# Mutating a nanobody against a GntR family regulator

The target is a GntR family transcriptional regulator from Burkholderiales, possibly a single domain of it.

Target sequence: MYIDSSSFPLVRMGYERDKAVPVDRLLEDFSALLARGQAFVFFSDGDMAQEERSPEERKQVVLWMKARRLELKSLVRALVHAEPDAQKRAEAEAFAQMFGKAWGYPMLLVASLEEAQQRARELLGSD

Starting nanobody, numbered sequentially along the chain: QVQLVESGGGLVQPGRSLRLSCAASGYTFRILLTAWYRQAPGKQRELVASILSFGFTDYADSVKGRFTISRDNGKNTVYLQMNSLKPEDTAVYYCNVNGSGYWGQGTQVTVSS

Here is the predicted structure of the unmutated complex.
């Protein structure tokens, strides 16, 4: 998993294994996004379950997200995830609902990356 | 065809422990959410515990502090460690993946003195 903030406030969450960063770097980059103090939206595609972490790394992420819950809820408008396969998109709906309980911001499912970026712009109030 | 196989149930005395396992196969998607449900005779199936692929867990109030959901690294196997079992925990336990309509036969847990 990695964060690409080059088009802030549209921020890509990436899951390609060959681009994955260590969990400490990921949380540092996420903390830097929150430190900007401006609302933003994540968008993504690909296989979110492809991320492989140790039990210790998973605990570190969960503790970090709980500690930052107010900032996450205040600044992150959504994660808009593109899944073009309609069956896979339907099967991810329960995960999307629980994602919001965990992270404090909603996960939305759409059919394409282009749609994800358009939805992200709408959530930010831009065209 | 998605197949779910629950195991690890049994008859135990109150205060004892059991560890349930859930093995999922035959799916074409990644498992993002695994949940344990239970159903006692004459009652509706109820959510007991859930785990997201990144490790966030959630529990029904009736089992908090007694039950622990976990998953095995590198395997699509999810566990339910049930400690301090009570008679009211008596039920058939089912696992479910991604909130799907697929269900296994479940595993019976009976807690009685």
């Amino acid at each position: 998993m990695y964060i690409d903030s080059s088009s802030f406030p549209l921020v890509r969450m990436g899951y390609e294994r060959d681009k994955a960063v260590p969990v400490d770097r990921l949380l540092e980059d996420f903390s830097a996004l929150l430190a900007r103090g401006q609302a933003f939206v994540f968008f993504s595609d690909g296989d979110m379950a492809q991320e492989e972490r140790s039990p210790e790394e998973r605990k570190q992420v969960v503790l970090w997200m709980k500690a930052r819950r107010l900032e996450l809820k205040s600044l992150v408008r959504a994660l808009v995830h593109a899944e073009p396969d309609a069956q896979k998109r339907a099967e991810a709906e329960a995960f999307a609902q629980m994602f919001g309980k965990a992270w404090g911001y909603p996960m939305l499912l759409v059919a394409s990356l282009e749609e994800a970026q358009q939805r992200a712009r709408e959530l930010l109030g831009s065209d | 065809q998605v197949q779910l196989v629950e195991s690890g149930g049994g008859l135990v005395q109150p205060g004892r422990s059991l560890r349930l396992s859930c093995a999922a196969s035959g799916y074409t998607f990644r498992i993002l959410l695994t949940a344990w449900y239970r159903q006692a005779p004459g009652k509706q199936r109820e959510l007991v515990a859930s785990i997201l692929s990144f490790g966030f867990t959630d529990y029904a109030d009736s089992v908090k502090g007694r039950f622990t959901i976990s998953r095995d690294n590198g395997k699509n196997t999810v566990y339910l460690q049930m400690n301090s079992l009570k008679p009211e925990d008596t039920a058939v336990y089912y696992c479910n993946v991604n909130g799907s309509g697929y269900w296994g036969q479940g595993t019976q847990v009976t807690v009685s003195s």

All structures and outcomes here are computed predictions about the binding interface, not measurements.

## F29L and R30Q

What do a smaller hydrophobe and a neutral amide do in the nanobody's CDR1 loop?

Prediction: The design ranks better than the start and becomes the running best. L29 rests against target E91, as F29 did. Q30 gives up the arginine's salt bridge to target D47 but packs against D47 and A49. That charge pair seems dispensable, though the contacts don't explain the gain.

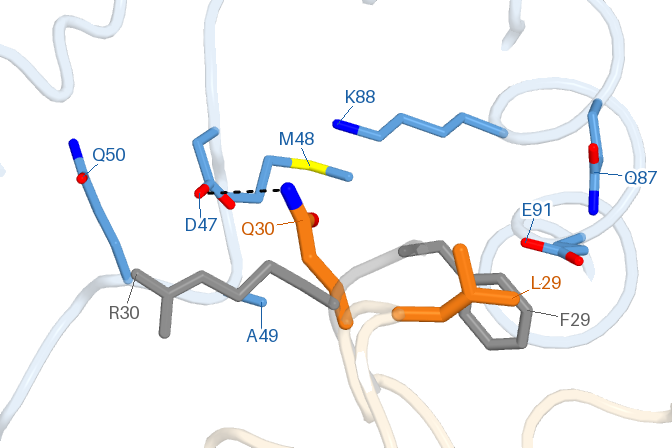
R30Q and F29L near target D47, A49 and E91, with old side chains gray, new ones orange and target residues blue. In every panel, a dashed line is a polar contact in that particular model; the text goes by what most predictions agree on, which may be fewer bonds.

## L52K and S53V

How do a lysine and a valine fare in CDR2?

Prediction: Much worse than the running best. The nanobody shifts to a different pose, where V53 meets target V62. L52 lay against target F95 and M98, but K52 finds no stable partner, plausibly because a charge suits that oily surface poorly.

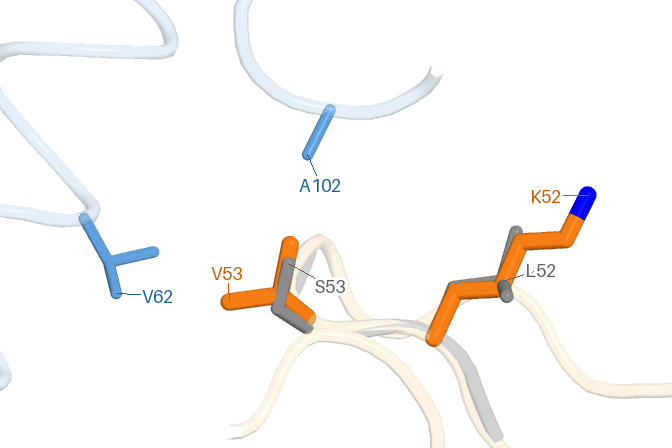
L52K and S53V with target V62 and A102, the old binder overlaid on the new pose.

## S53K and D58Y

What if CDR2 gains a lysine and swaps an acid for an aromatic ring?

Prediction: The pair is expected to hurt badly, and no reliable pose emerges. Binder S53 only grazed the target, whereas binder D58 touched target M98 and formed a salt bridge with K101. Tyrosine cannot keep that charge pairing, which may be part of the cost.

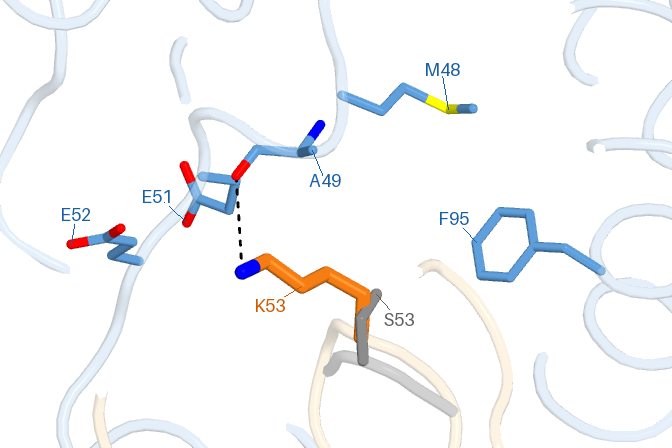
S53K near target M48, A49, E51, E52 and F95.

## S53Y and F56S

Can CDR2 trade a ring at position 56 for one at 53?

Prediction: This design ranks far worse, with its placement uncertain. Binder F56 covered target M65, K101 and A102, a surface that little serine probably cannot span. The tyrosine's own effect is unknown.

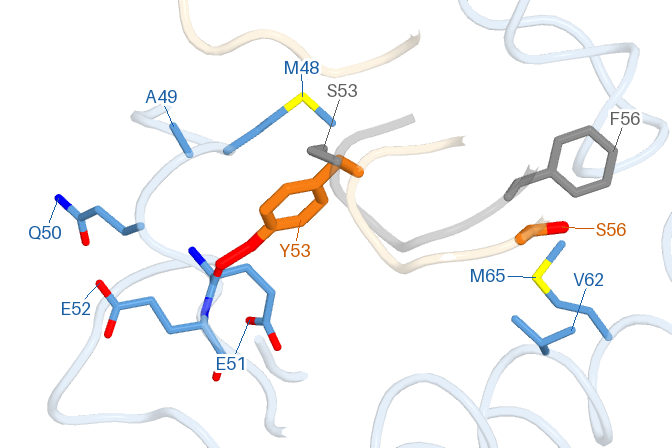
F56S and S53Y near target M48, A49, V62 and M65.

## L29M and G55H

What about methionine in CDR1 and histidine in CDR2?

Prediction: Together they are predicted to weaken binding sharply, leaving no trustworthy pose. Binder L29 sat against target E91, and G55 skimmed target R58 and V62. Glycine allows tight turns and close approaches, so a histidine may crowd the loop.

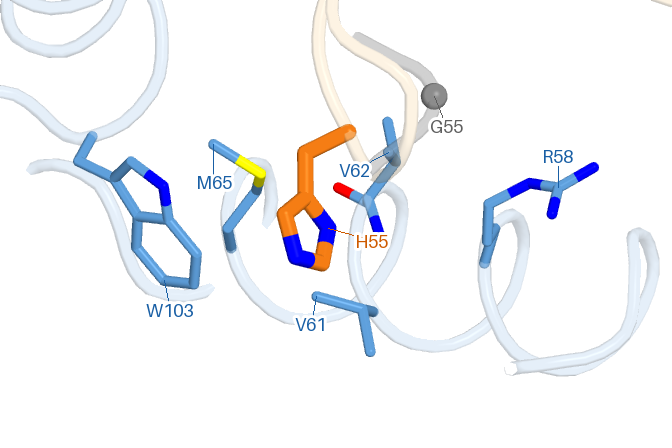
G55H near target R58, V62 and M65, with the variant overlaid on the earlier pose.

## Q30Y and F56T

How does the nanobody take tyrosine in CDR1 and threonine in CDR2?

Prediction: It ranks much worse and cannot be placed with confidence. Binder Q30 lay against target D47 and A49, and F56 against M65, K101 and A102. As with serine, a small polar residue at 56 may leave too much uncovered.

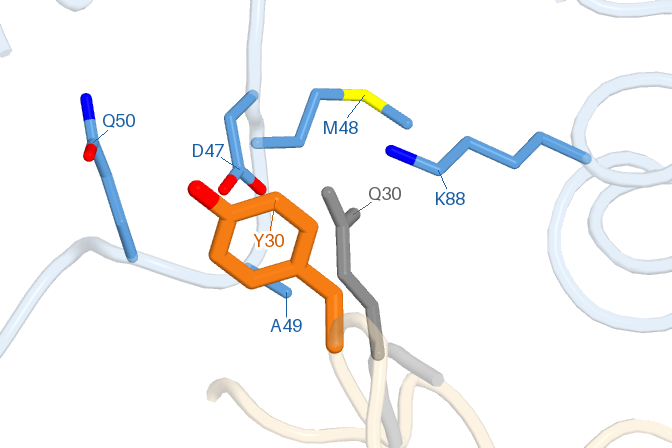
Q30Y near target D47, A49 and K88, with the variant overlaid on the earlier pose.

## L52V and S53W

What happens when one CDR2 side chain shrinks and its neighbor grows?

Prediction: The design ranks better, and both mutations join the running best. V52 keeps the leucine's contacts with target F95 and M98. Where S53 merely brushed target R58 and F95, W53 packs against M1, M48, A49 and F95, so its broad ring seems to fill an underused hydrophobic patch.

CDR1 gains contacts too: binder Y27 hydrogen-bonds to target E91, L29 reaches target Q87, and L33 meets target F95.

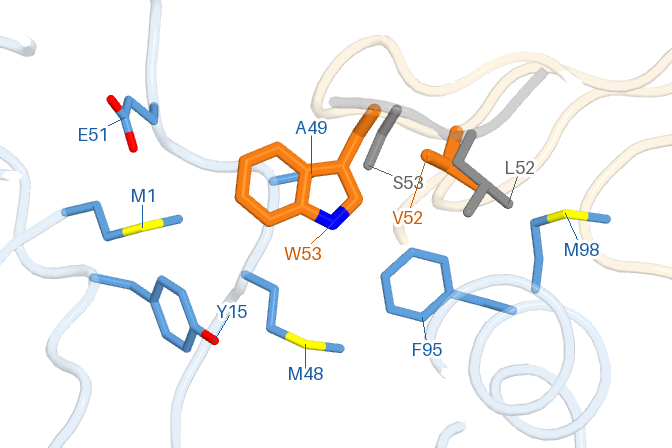
S53W and L52V among target M1, M48, A49, F95 and M98.

## Q30R and W53S

What if positions 30 and 53 return to their starting residues?

Prediction: The reversal ranks far below the running best. Binder R30 regains its salt bridge to target D47, but S53 gives up the tryptophan's packing. Binder Y27 loses its hydrogen bond and L29 leaves target Q87 and K88, while L32 and L33 each add a contact. The salt bridge apparently cannot make up for those losses.

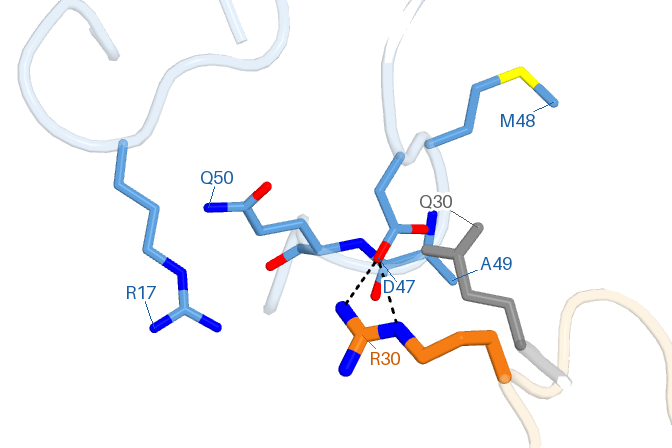
Q30R beside target R17, D47 and A49.

## S50P and N98R

How do proline in CDR2 and arginine in CDR3 work out?

Prediction: They are expected to hurt greatly, and the pose becomes unreliable. Binder S50 hardly touched target M98, and binder N98 only grazed target E91 and A94. Such light contacts explain little, though proline could distort the backbone leading into CDR2.

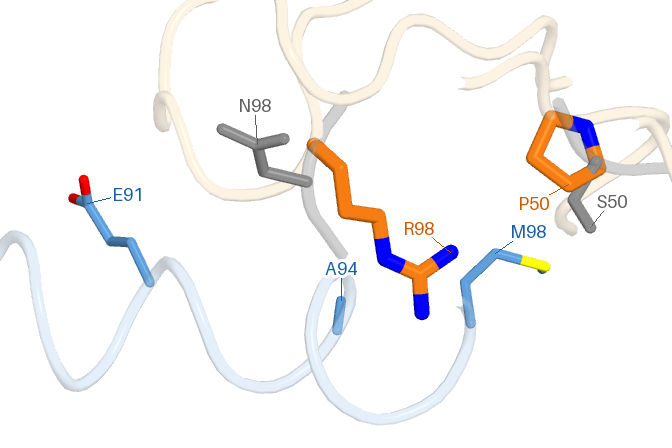
N98R and S50P near target E91, A94 and M98.

## F54H and S100R

What follows from histidine in CDR2 and arginine in CDR3?

Prediction: Binding is predicted to weaken greatly, with no dependable pose. Binder F54 nestled among target M65, F95, F99, A102 and W103, a hydrophobic pocket likely to disfavor histidine's more polar ring. Binder S100 made only glancing contact with target E91.

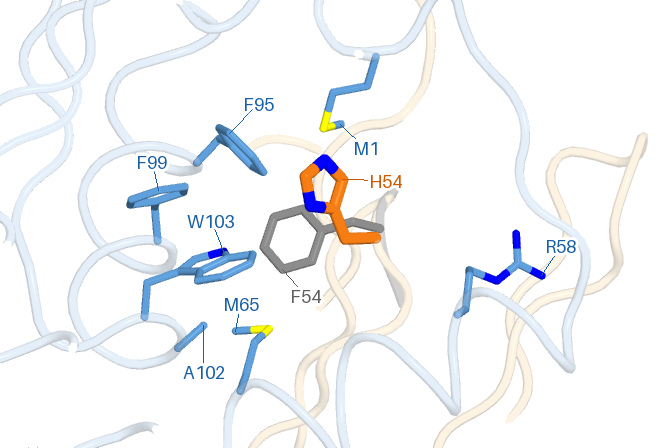
F54H among target M65, F95, F99, A102 and W103.

## Y27N and Q30L

How does CDR1 respond to asparagine and leucine?

Prediction: The design ranks worse. Binder N27 has no lasting contact, perhaps being too short to make the tyrosine's hydrogen bond to target E91. L30 keeps target D47 but loses A49, and binder L29 comes away from target Q87, K88 and E91, suggesting that these loop contacts depend on one another.

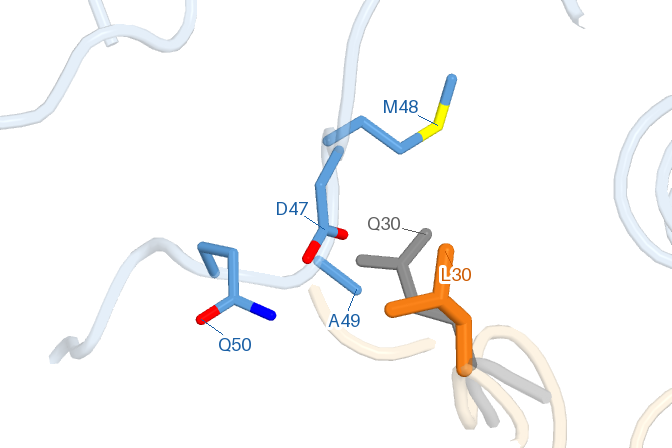
Q30L beside target D47, M48, A49 and Q50.

## Q30G and I31F

What if CDR1 sheds one side chain and enlarges the next?

Prediction: The result is a much worse ranking. Binder G30 loses the packing on target D47 and only skims A49, while F31 engages A49 as little as isoleucine did. Binder W53 gains a backbone hydrogen bond to target R58, but Y27 loses its bond and L29 leaves target Q87 and K88. The extra bulk seems to buy nothing.

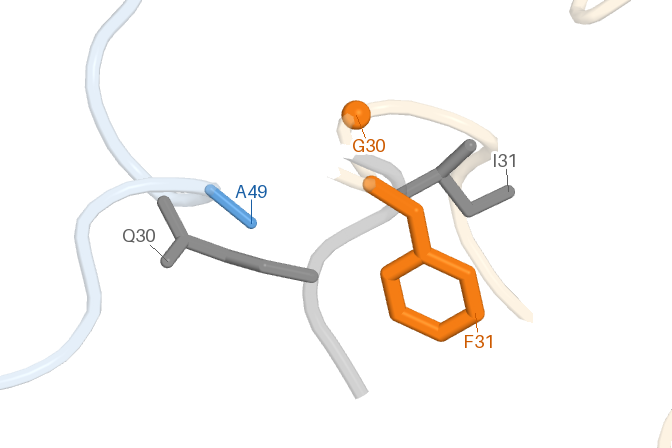
Q30G and I31F near target A49, the old binder overlaid on the new pose.

## L33I and F56R

How do a leucine isomer in CDR1 and an arginine in CDR2 compare?

Prediction: They are expected to hurt severely, and no convincing pose is found. Binder L33 lay on target A94 and F95, and F56 on V62, K66, M98 and A102. Arginine would bring positive charge to a largely nonpolar patch beside a lysine, though isoleucine's different branching could also matter.

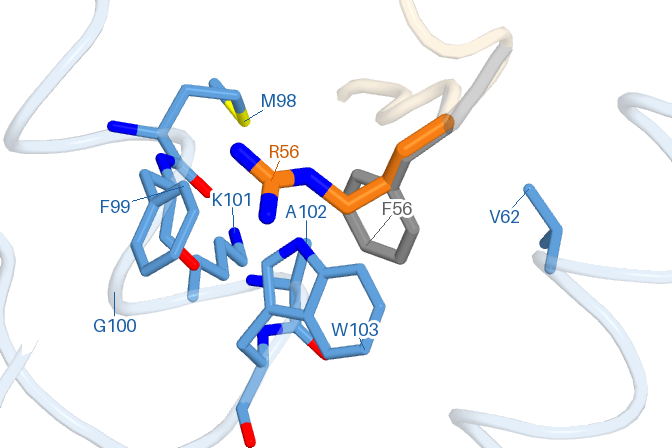
F56R near target V62, M98, K101 and A102, with the variant overlaid on the earlier pose.

## I31R and S50G

What do arginine in CDR1 and glycine in CDR2 change?

Prediction: The design ranks far worse. Binder R31 loses isoleucine's faint touch on target A49, and G50 grazes target M98 as serine did. The larger losses lie elsewhere: binder L29 leaves target Q87 and K88, and binder D58 stops packing against target K101. The mutated residues may help position the loops.

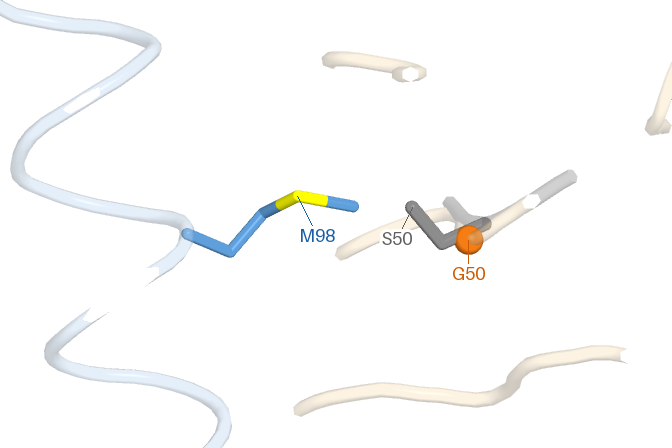
S50G next to target M98.

## F54E and D58P

Can CDR2 accommodate a glutamate and a proline?

Prediction: The pair is predicted to weaken binding heavily, and the pose is unresolved. Glutamate would put a charge in the hydrophobic pocket that held binder F54, while proline removes binder D58's salt bridge to target K101. Either could be costly.

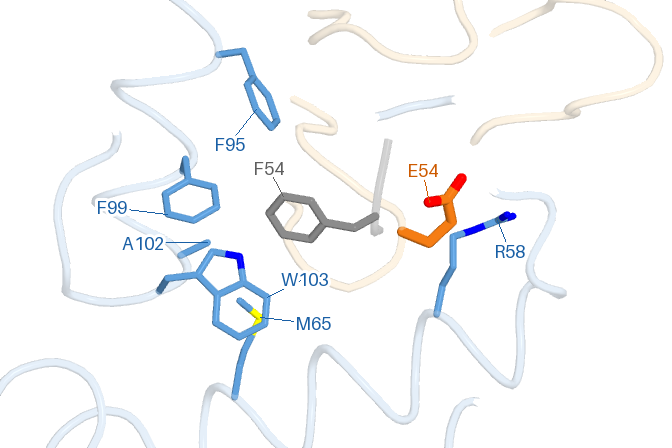
F54E near target M65, F95, F99 and W103, with the variant overlaid on the earlier pose.

## F54E and N98L

What if that glutamate comes with a leucine in CDR3?

Prediction: This also ranks much worse, without a credible pose. Binder D58 is intact here, and binder N98 had little contact to lose. Suspicion falls on the shared F54E, since burying a carboxylate near target F95 and W103 should be expensive.

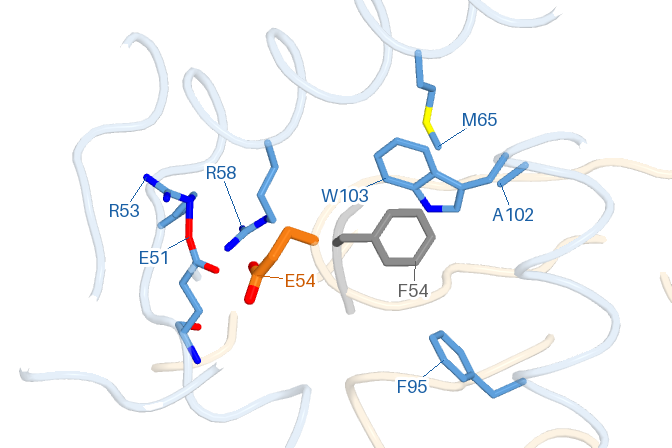
F54E near target R58, M65, F95 and W103, with the variant overlaid on the earlier pose.

## L29Y and G55D

How do tyrosine in CDR1 and aspartate in CDR2 fare?

Prediction: They are expected to hurt a great deal. Binder D55 forms a salt bridge with target R58, which glycine only skimmed, while Y29 keeps target K88 and E91 but loses Q87. Other contacts reshuffle: binder W53 gains a hydrogen bond to target M48's backbone, but Y27 loses its bond to target E91 and V52 leaves target M98. The new charge pair may come at the expense of overall fit.

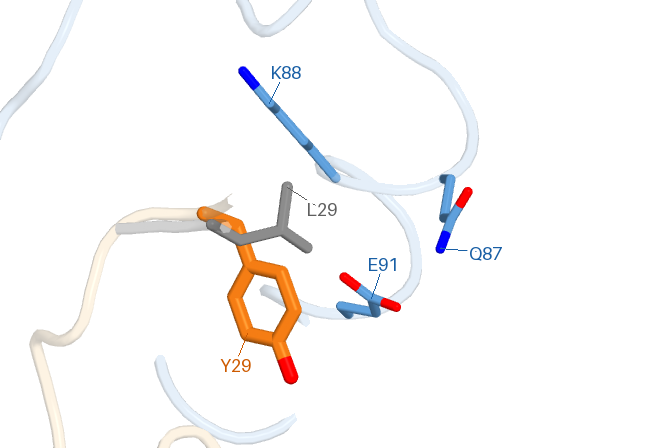
L29Y beside target Q87, K88 and E91.

## Y27E and L32F

What about an acid and a larger hydrophobe in CDR1?

Prediction: The design ranks far worse, with no settled placement. Glutamate replaces binder Y27's hydrogen bond with a charge that could repel target E91. Phenylalanine may also overfill the space binder L32 occupied among target M48, A92 and F95.

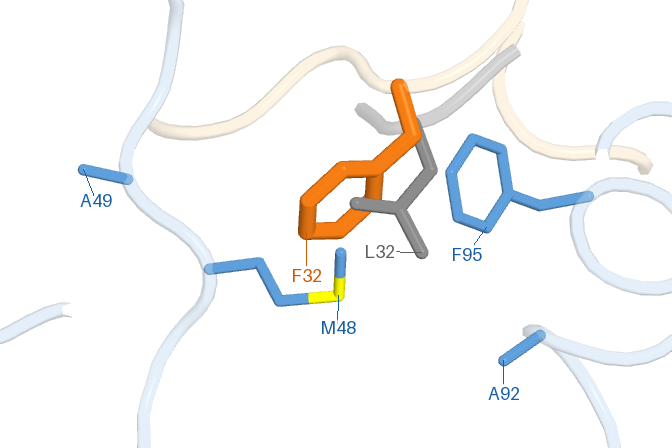
L32F among target M48, A49, A92 and F95.

## The final design

The best design overall carries F29L, R30Q, L52V and S53W. It ranks far better than the start, and its predicted interface is moderately confident.

Final sequence: QVQLVESGGGLVQPGRSLRLSCAASGYTLQILLTAWYRQAPGKQRELVASIVWFGFTDYADSVKGRFTISRDNGKNTVYLQMNSLKPEDTAVYYCNVNGSGYWGQGTQVTVSS

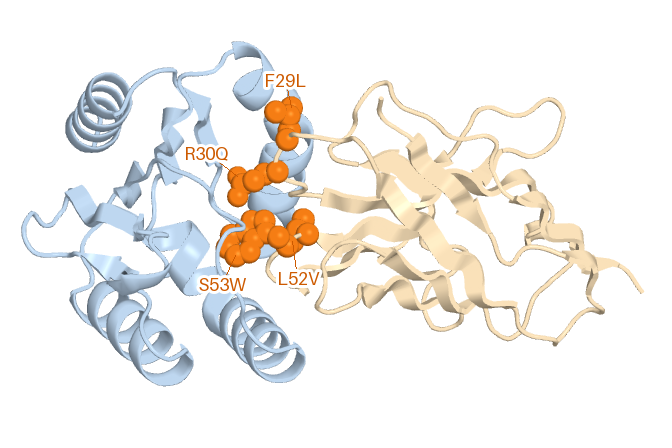
The final complex, with the target pale blue, the binder pale orange and the mutated side chains as orange spheres.

## What this target wants

The predictions favor hydrophobic coverage around target F95 and M98. In CDR2, that means a compact nonpolar residue at 52, tryptophan at 53 against target M1, M48 and A49, phenylalanine at 54 in the pocket lined by target F99 and W103, and another phenylalanine at 56. Binder L32 and L33 complete the cover from CDR1.

At the edges, the favored contacts are binder Y27 hydrogen-bonding to target E91, L29 against target Q87 and K88, Q30 against target D47 and A49, and binder D58 paired with target K101.

The predictions disfavor charged or polar replacements at binder positions 52, 54 and 56, side chains in place of G55, and salt bridges gained at the cost of packing. Because every design changes two residues, these preferences are inferences from pairs of mutations.